A surface that mixes charged side chains with exposed backbone and small nonpolar patches poses an awkward problem: a binder must cover the greasy parts while replacing the water it strips from the polar ones. Such a site, formed by a helix, loops and neighboring strands, lay on the stress-response A/B barrel domain-containing protein from Chloroflexota. The binder was an antibody Fv. All structures and binding outcomes here came from computation, and none from measurement.

Target sequence: MIKHMVMFKRKADTSDATLQEIMDRLEGLYGEIRGLMGIRCYRSLPSDRPVVWTFLLDSTLADAEALREYIAHPKHVEVNEWMSPYLESRAVIDYEA

Starting antibody: VH: EVQLVESGGGLVKPGGSLKLSCTASGFTFSEYHMSWVRQTPEKRLEWVAFIRYNGLKKYYPDTVKGRFTISRDNAENTLYLQMSSLKSEDTAIYYCARVELSPFDYWGLGTTLTVSS VL: DIQMTQSPSSLSASLGGRVTITCKASQDIAKVLAWYQHKPGKGPRLLIHYASELEPGIPSRFSGSGSGRDYSFSISNLEPEDVATYYCLQPFDGNSFGAGTKLELK

Modelled complex:
Amino acid sequence: MIKHMVMFKRKADTSDATLQEIMDRLEGLYGEIRGLMGIRCYRSLPSDRPVVWTFLLDSTLADAEALREYIAHPKHVEVNEWMSPYLESRAVIDYEA
Amino acid sequence: EVQLVESGGGLVKPGGSLKLSCTASGFTFSEYHMSWVRQTPEKRLEWVAFIRYNGLKKYYPDTVKGRFTISRDNAENTLYLQMSSLKSEDTAIYYCARVELSPFDYWGLGTTLTVSS
Amino acid sequence: DIQMTQSPSSLSASLGGRVTITCKASQDIAKVLAWYQHKPGKGPRLLIHYASELEPGIPSRFSGSGSGRDYSFSISNLEPEDVATYYCLQPFDGNSFGAGTKLELK
Repeated sequence: MIKHMVMFKRKADTSDATLQEIMDRLEGLYGEIRGLMGIRCYRSLPSDRPVVWTFLLDSTLADAEALREYIAHPKHVEVNEWMSPYLESRAVIDYEA
Repeated sequence: EVQLVESGGGLVKPGGSLKLSCTASGFTFSEYHMSWVRQTPEKRLEWVAFIRYNGLKKYYPDTVKGRFTISRDNAENTLYLQMSSLKSEDTAIYYCARVELSPFDYWGLGTTLTVSS
Repeated sequence: DIQMTQSPSSLSASLGGRVTITCKASQDIAKVLAWYQHKPGKGPRLLIHYASELEPGIPSRFSGSGSGRDYSFSISNLEPEDVATYYCLQPFDGNSFGAGTKLELK
């Protein structure tokens, strides 16, 4: 199985309501894309260290082909395009679990 | 320990309605997706309904779509299946099941629905 | 819809023996296959996920293998408690169960 982990940072003016909608739409891909075995979003905890990231996308794909299909899937592309204007940056790590 | 206990099964005439319940304990219910799965008299297993951990998404196979409604009450740790327009083909043992990465990892003991004239 | 063809439908074996059950998917399911044990009056028990990964607490005499469309499940050193019906499940695209295999002792 492949873990597809993405940290996102919101733009300063992105509201909490928009952030919640982003996470709900990402999680809503579950059951819509074959080989997507799990997907969940988690908000960063408050910290007295400099916190750079707003939330984590934790997804699990069956294999490398399922990951390629997920990235290219019209439903994923639609969510990604809609949410991108509200986000400042992202960092991705893919690894085998 | 994870426990799931179904209730509400019984004998119903065709066209009737029945609501099943499943009480969960031993885990944080609101963090897990849940499903109903049934075993027919022929010993076949069939997935019947899915609900997301927060209740915002529900899925059904075509065989029950429009007749069955899954719901959850996260404050009461309870899963429900409202069934209507029941047919003889709905006769089965109904299990609630916890959905984890790799599928239904814990199941209840089941509750029996019989649809007979 | 992905069809799962499970065979045999029933089998009989001796204590201490070994049995093998197969499931064939109608398309590639990328090892996303689980095996369940079901005894009357109880809920099904998850034994194996992702084709070969044993669940915690499941004896190592249970094993699974396969890839693509073709998957196998085996029990070595059969014990009386292994009398049950066994099912495969693919959750790769939707949820499809095999028809089941009833295991009896001779």

Numbering runs sequentially along each chain. Antibody residues are marked heavy or light, and unmarked residues belong to the target. Each mutant was built on, and compared with, the running best, initially the starting antibody.

The first mutant, heavy E31D, shortened a CDR-H1 residue that made a backbone hydrogen bond to R40. It was computed to be unfavorable. The bond survived, so the contacts did not explain the loss, and heavy E31 stayed.

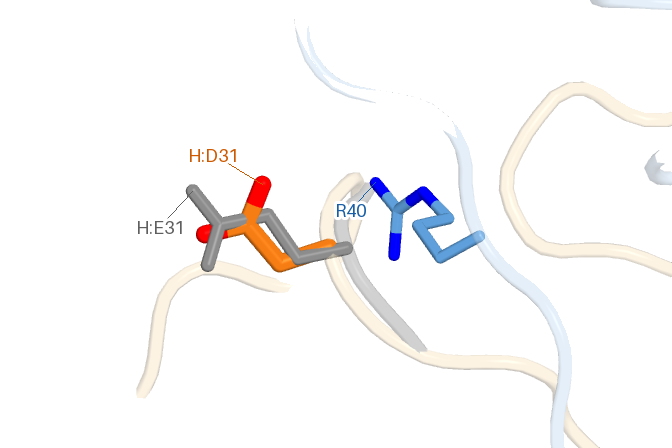
Heavy E31D beside R40, with the old side chain gray, the new one orange and target residues blue. Here and below, any dashes link polar atoms that lie close in one sampled model; the discussion ignores those that don't recur across predictions.

Light Y50N replaced a CDR-L2 tyrosine that lay against M1 and hydrogen-bonded to the backbone of M1 and A62. The change was computed to be neutral and was not kept. Asparagine still touched M1 but lost the bonds, while light P91 gained contact with M37. Either those bonds were worth little or the new packing compensated.

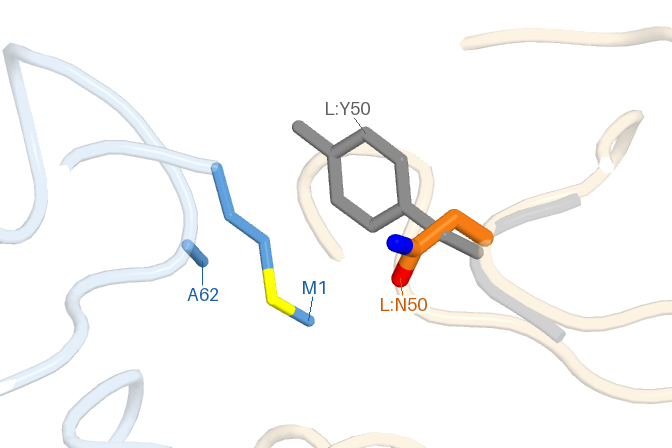
Light Y50N with M1 and A62.

Heavy L101Y, at a CDR-H3 leucine resting on M37 and T60, was combined with light Y50K at the tyrosine beside M1. Together they were computed to be unfavorable. The new tyrosine added packing on M1 and G38 and hydrogen bonds to K3 and T60, and light P91 reached M37, whereas the lysine kept only contact with M1. Neither mutation could be blamed alone, but a richer set of contacts had not made a better design.

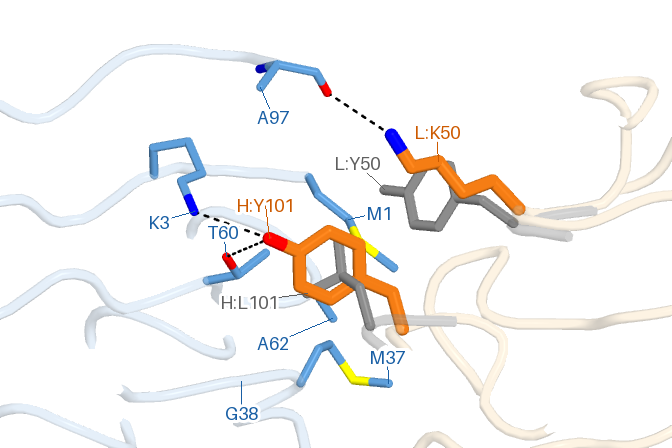
Heavy L101Y and light Y50K among M1, K3, M37, G38, T60 and A62.

In CDR-H2, heavy Y59W exchanged a tyrosine that covered G31 and E32 and hydrogen-bonded to E32 and the Y30 backbone. This was computed to be strongly unfavorable, and no reliable binding mode emerged. Tryptophan is bulkier and lacks the hydroxyl, so it probably could not match the loop's shape or polar groups.

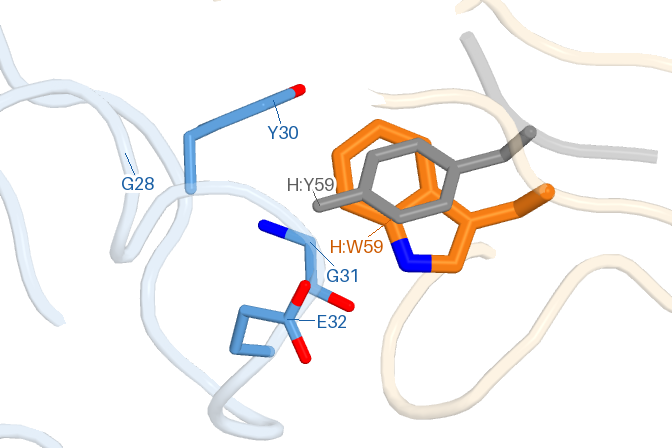
Heavy Y59W with G28, Y30, G31 and E32.

Light F92L altered a CDR-L3 phenylalanine that spread over R34, G35 and A62 and shared a backbone-to-backbone hydrogen bond with G35. The computed effect was highly unfavorable. Leucine packed only on R34 and the G35 bond vanished, although light D28 gained a backbone bond to R34. Glycine leaves the main chain exposed, and a flat ring likely covered it better than a branched side chain.

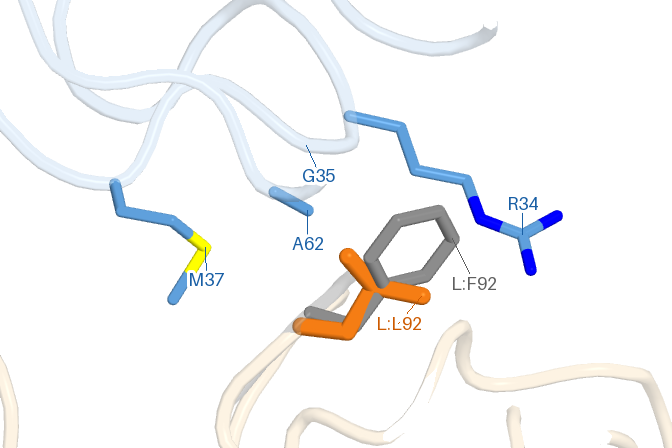
Light F92L with R34, G35, M37 and A62.

Another mutant joined light F92I, at the same ring, to light A30R, at a CDR-L1 alanine that only grazed A62 and D63. The pair was computed to be unfavorable. Arginine formed salt bridges with D63, E65 and E69, but isoleucine retained only packing on G35, and light Y50 lost its bond to M1. Exposed salt bridges compete with water and may not have repaid the loss of the ring.

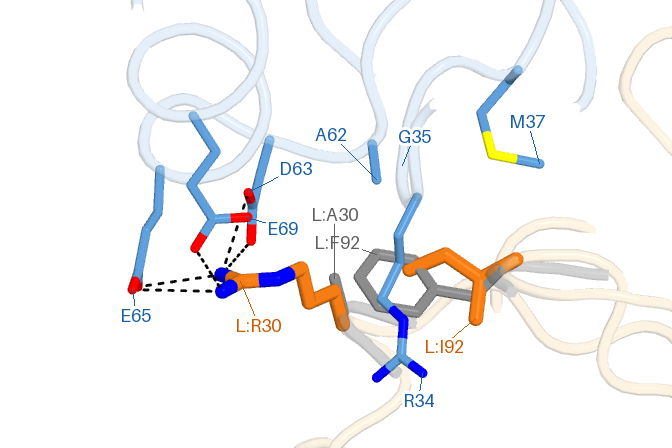
Light F92I and light A30R with R34, G35, A62, D63, E65 and E69.

Heavy F50L, at a phenylalanine packed against Y30, came with light F92V at the ring over G35. Removing both aromatics was computed to be very unfavorable. Leucine scarcely reached Y30, valine packed only on R34, and heavy Y59 let go of E32. New links from heavy R52 to E27 and heavy K57 to the G28 backbone evidently did not offset the thinner packing.

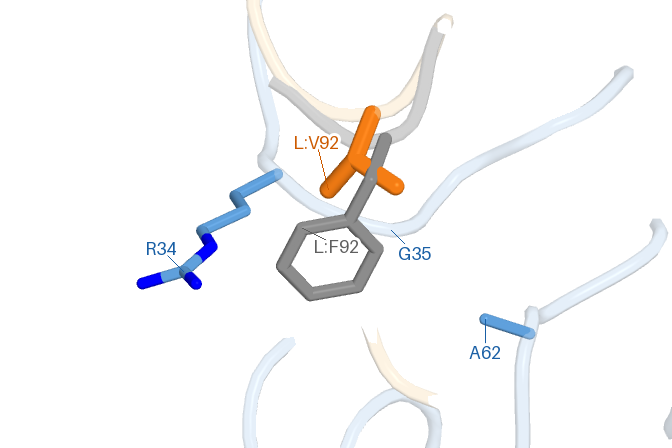
Light F92V with R34, G35 and A62.

Heavy Y53F removed the hydroxyl from a tyrosine that hydrogen-bonded to E27 and leaned on E27 and R40, while light V32S replaced a valine lying on M37 and A62. The outcome was computed to be strongly unfavorable, with no dependable complex. Losing a partner for the carboxylate or putting a polar group against methionine could each have been responsible.

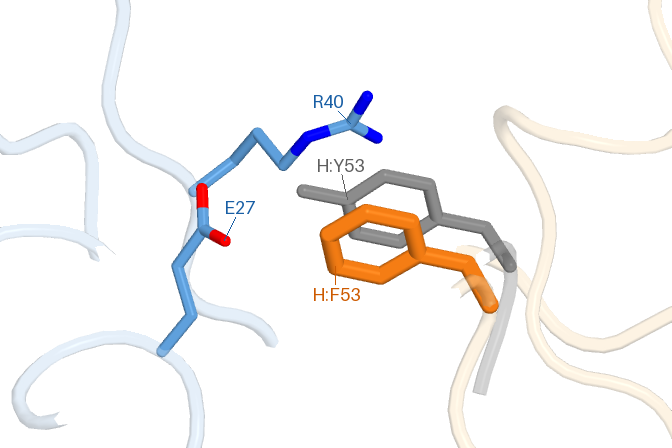
Heavy Y53F with E27 and R40.

Heavy Y53R, at that tyrosine between E27 and R40, was paired with heavy L101N, at the leucine on M37 and T60. This too was computed to be highly unfavorable, leaving the antibody's placement uncertain. Arginine might have been repelled by R40, and asparagine offered methionine little nonpolar surface, but their effects were not separated.

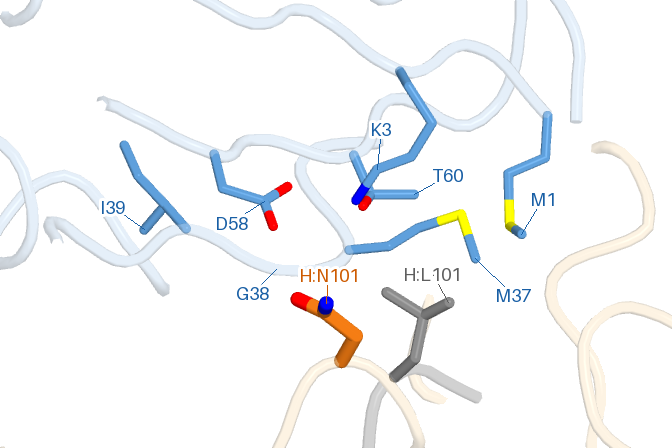
Heavy L101N with nearby residues including M37, G38 and T60.

Heavy L101G deleted the side chain facing M37 and T60, and light Y50F removed the hydroxyl near the M1 and A62 backbone. The combination was computed to be severely unfavorable and gave no credible docking. Since light Y50N had been tolerated, suspicion fell more on glycine, which leaves a gap and loosens a loop.

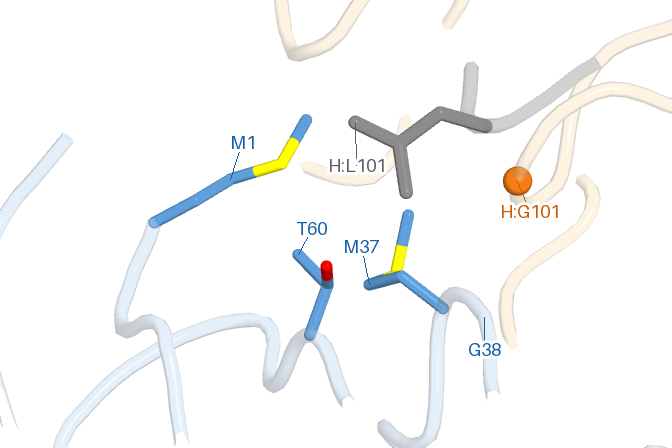
Heavy L101G with M1, M37, G38 and T60.

Light D93E lengthened a CDR-L3 acid that rested against R34. It was computed to make little difference and was set aside. Glutamate kept the contact, though light Y50 lost its bond to M1. This position seemed to accept either length of acid.

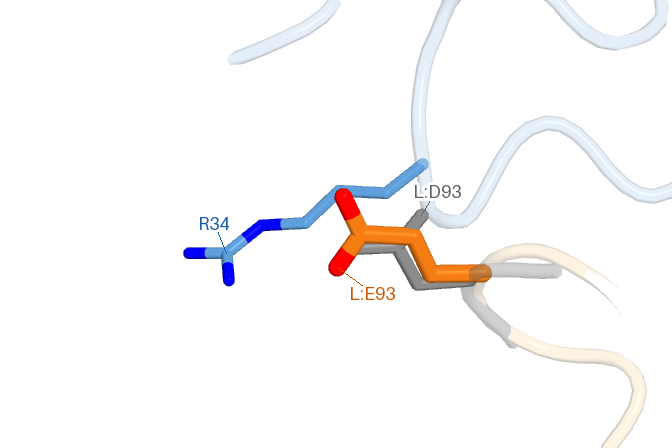
Light D93E beside R34.

Light A30N put an amide in place of the alanine skimming A62 and D63. The mutation was computed to be strongly unfavorable. Asparagine touched and hydrogen-bonded to D63, but light Q27 lost its bond to R34, light Y50 its bond to M1, and light F92 its packing on A62. The local gain apparently shifted the light chain out of register.

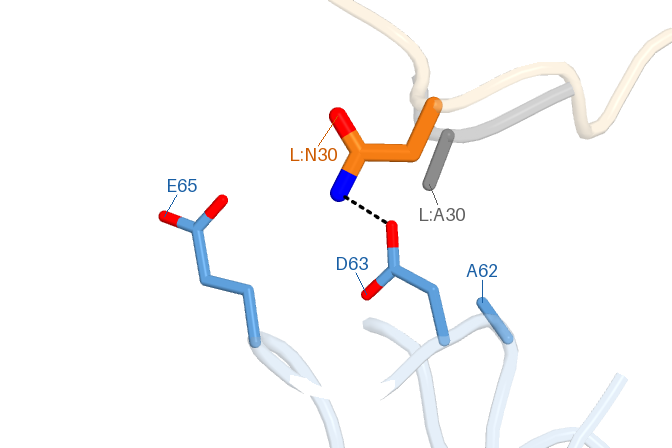
Light A30N with A62, D63 and E65.

Heavy L56M, at a CDR-H2 leucine touching D24, accompanied heavy L101F, at the leucine on M37 and T60. The computed result was unfavorable. Methionine stayed on D24, while phenylalanine held M37 but lost T60. A rigid ring may have fitted poorly, although neither aromatic tried at heavy position 101 was tested alone.

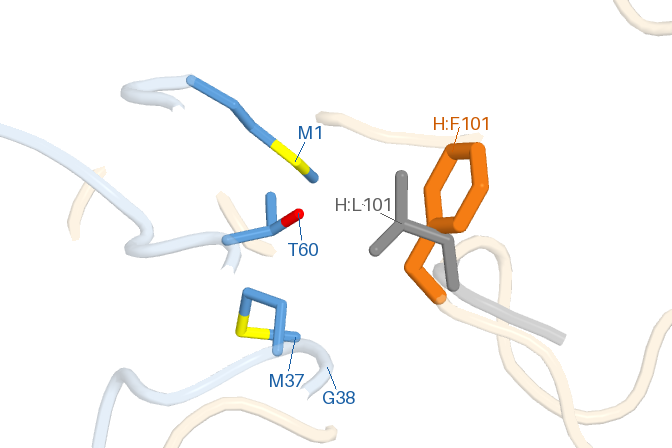
Heavy L101F with M1, M37, G38 and T60.

Heavy L101S changed only the leucine that packed on M37 and T60. It was computed to be very unfavorable, and no trustworthy arrangement was found. Here the cost belonged to a single position, where serine was probably too small and polar to cover the patch.

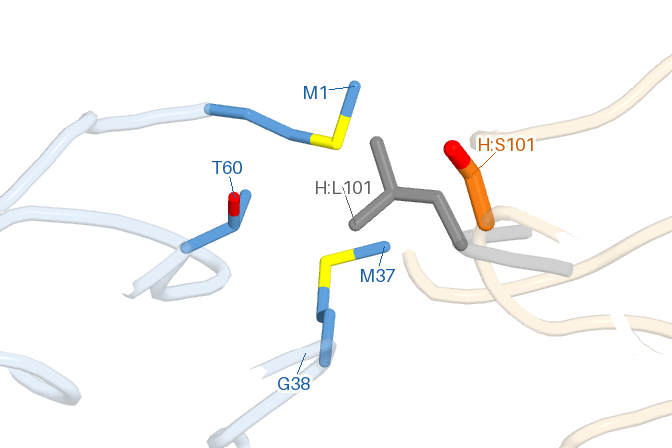
Heavy L101S laid onto the earlier design's pose, with M1, M37, G38 and T60.

Heavy L101M offered M37 and T60 a longer, unbranched side chain instead. This was computed to be neutral, and leucine stayed. Methionine preserved both contacts, though light Y50 lost its bond to M1. A flexible nonpolar chain of similar volume could apparently do the same work.

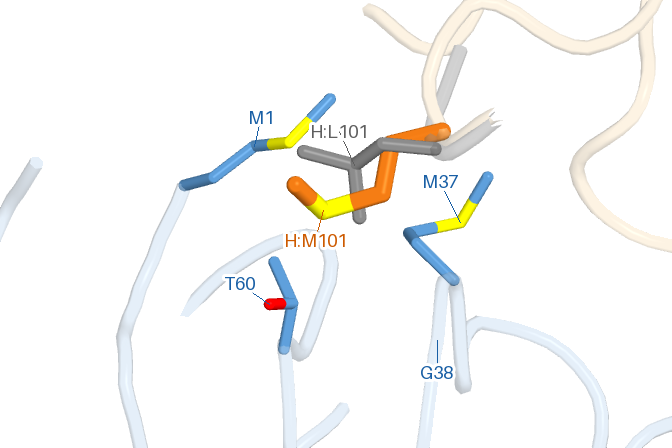
Heavy L101M with M1, M37, G38 and T60.

Light Y50V and light F92N replaced the aromatics lying on M1 and on R34, G35 and A62, respectively. The mutant was computed to be strongly unfavorable and had no well-defined binding mode. The result was consistent with every earlier replacement of light F92, though valine may have contributed.

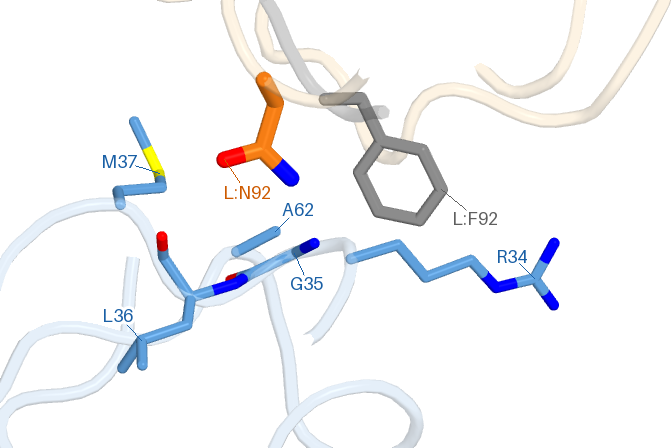
Light F92N laid onto the earlier design's pose, with R34, G35, L36, M37 and A62.

Heavy P103A in CDR-H3 and light A51S in CDR-L2 changed residues with no persistent target contact. The pair was computed to be strongly favorable and became the running best. Neither new residue made steady contact either, so the contacts gave no explanation. Removing proline may have let CDR-H3 settle differently, but neither mutation was isolated.

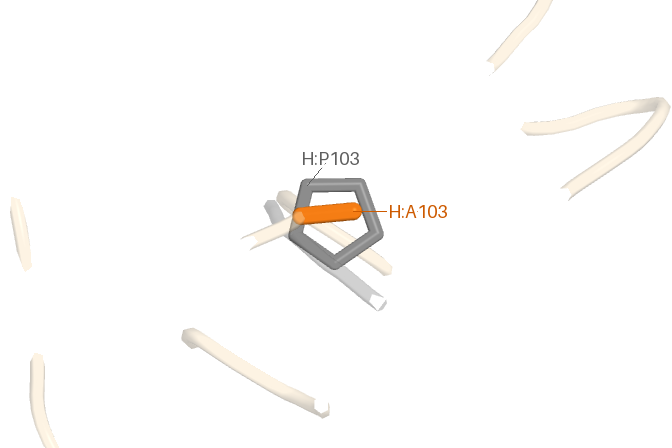
Heavy P103A, with no target residue close enough to be drawn.

On that background, heavy R52L replaced a CDR-H2 arginine that merely brushed D24, E27 and G28. It was computed to be favorable and was carried forward. Leucine packed on Y30, and its neighbors gained packing too: heavy L56 on D24, heavy K57 on G28 and heavy Y59 on Y30. Exchanging a poorly engaged charge for a compact nonpolar group likely let the loop sit closer.

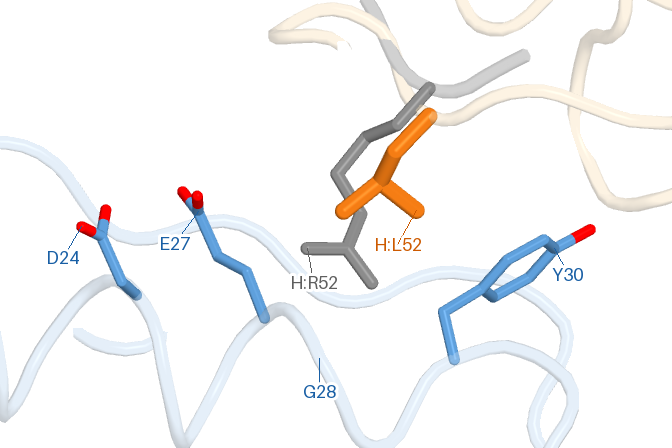
Heavy R52L with D24, E27, G28 and Y30.

The overall best design thus carried heavy R52L, heavy P103A and light A51S, and was computed to be far more favorable than the start. In its confidently predicted interface, heavy S102 hydrogen-bonded to Y30 and the M37 backbone, contacts absent at the outset, and heavy L101 packed on T60.

Final antibody: VH: EVQLVESGGGLVKPGGSLKLSCTASGFTFSEYHMSWVRQTPEKRLEWVAFILYNGLKKYYPDTVKGRFTISRDNAENTLYLQMSSLKSEDTAIYYCARVELSAFDYWGLGTTLTVSS VL: DIQMTQSPSSLSASLGGRVTITCKASQDIAKVLAWYQHKPGKGPRLLIHYSSELEPGIPSRFSGSGSGRDYSFSISNLEPEDVATYYCLQPFDGNSFGAGTKLELK

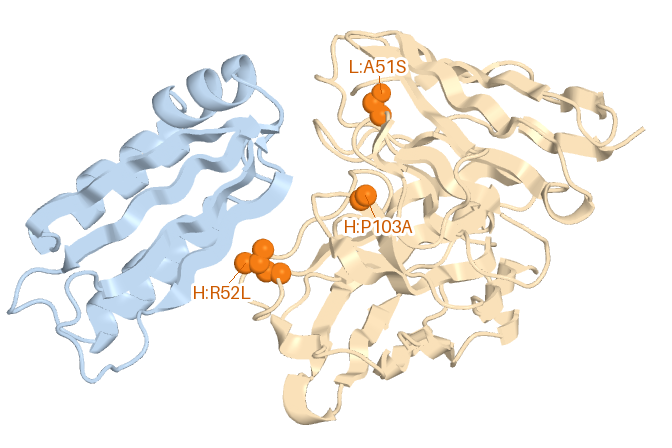
The whole final complex, with the target pale blue, the binder pale orange and side chains that differ from the start as orange spheres.

For this target, the predictions favored enclosing Y30 with heavy H33, F50, L52 and Y59, the last also bonding to E32 alongside the heavy K57 salt bridge. They favored phenylalanine at light 92 over R34, G35 and A62, leucine or methionine at heavy 101, a small alanine at light 30, and glutamate over aspartate at heavy 31. Heavy A103 and light S51 were favored as a pair, and the case for keeping heavy Y53 and light V32 also rested on paired mutations. Light 50 tolerated asparagine and light 93 either acid. The predictions argued against tryptophan at heavy 59, small or polar residues at heavy 101, loss of the light 92 ring, and new polar contacts bought at the expense of existing packing.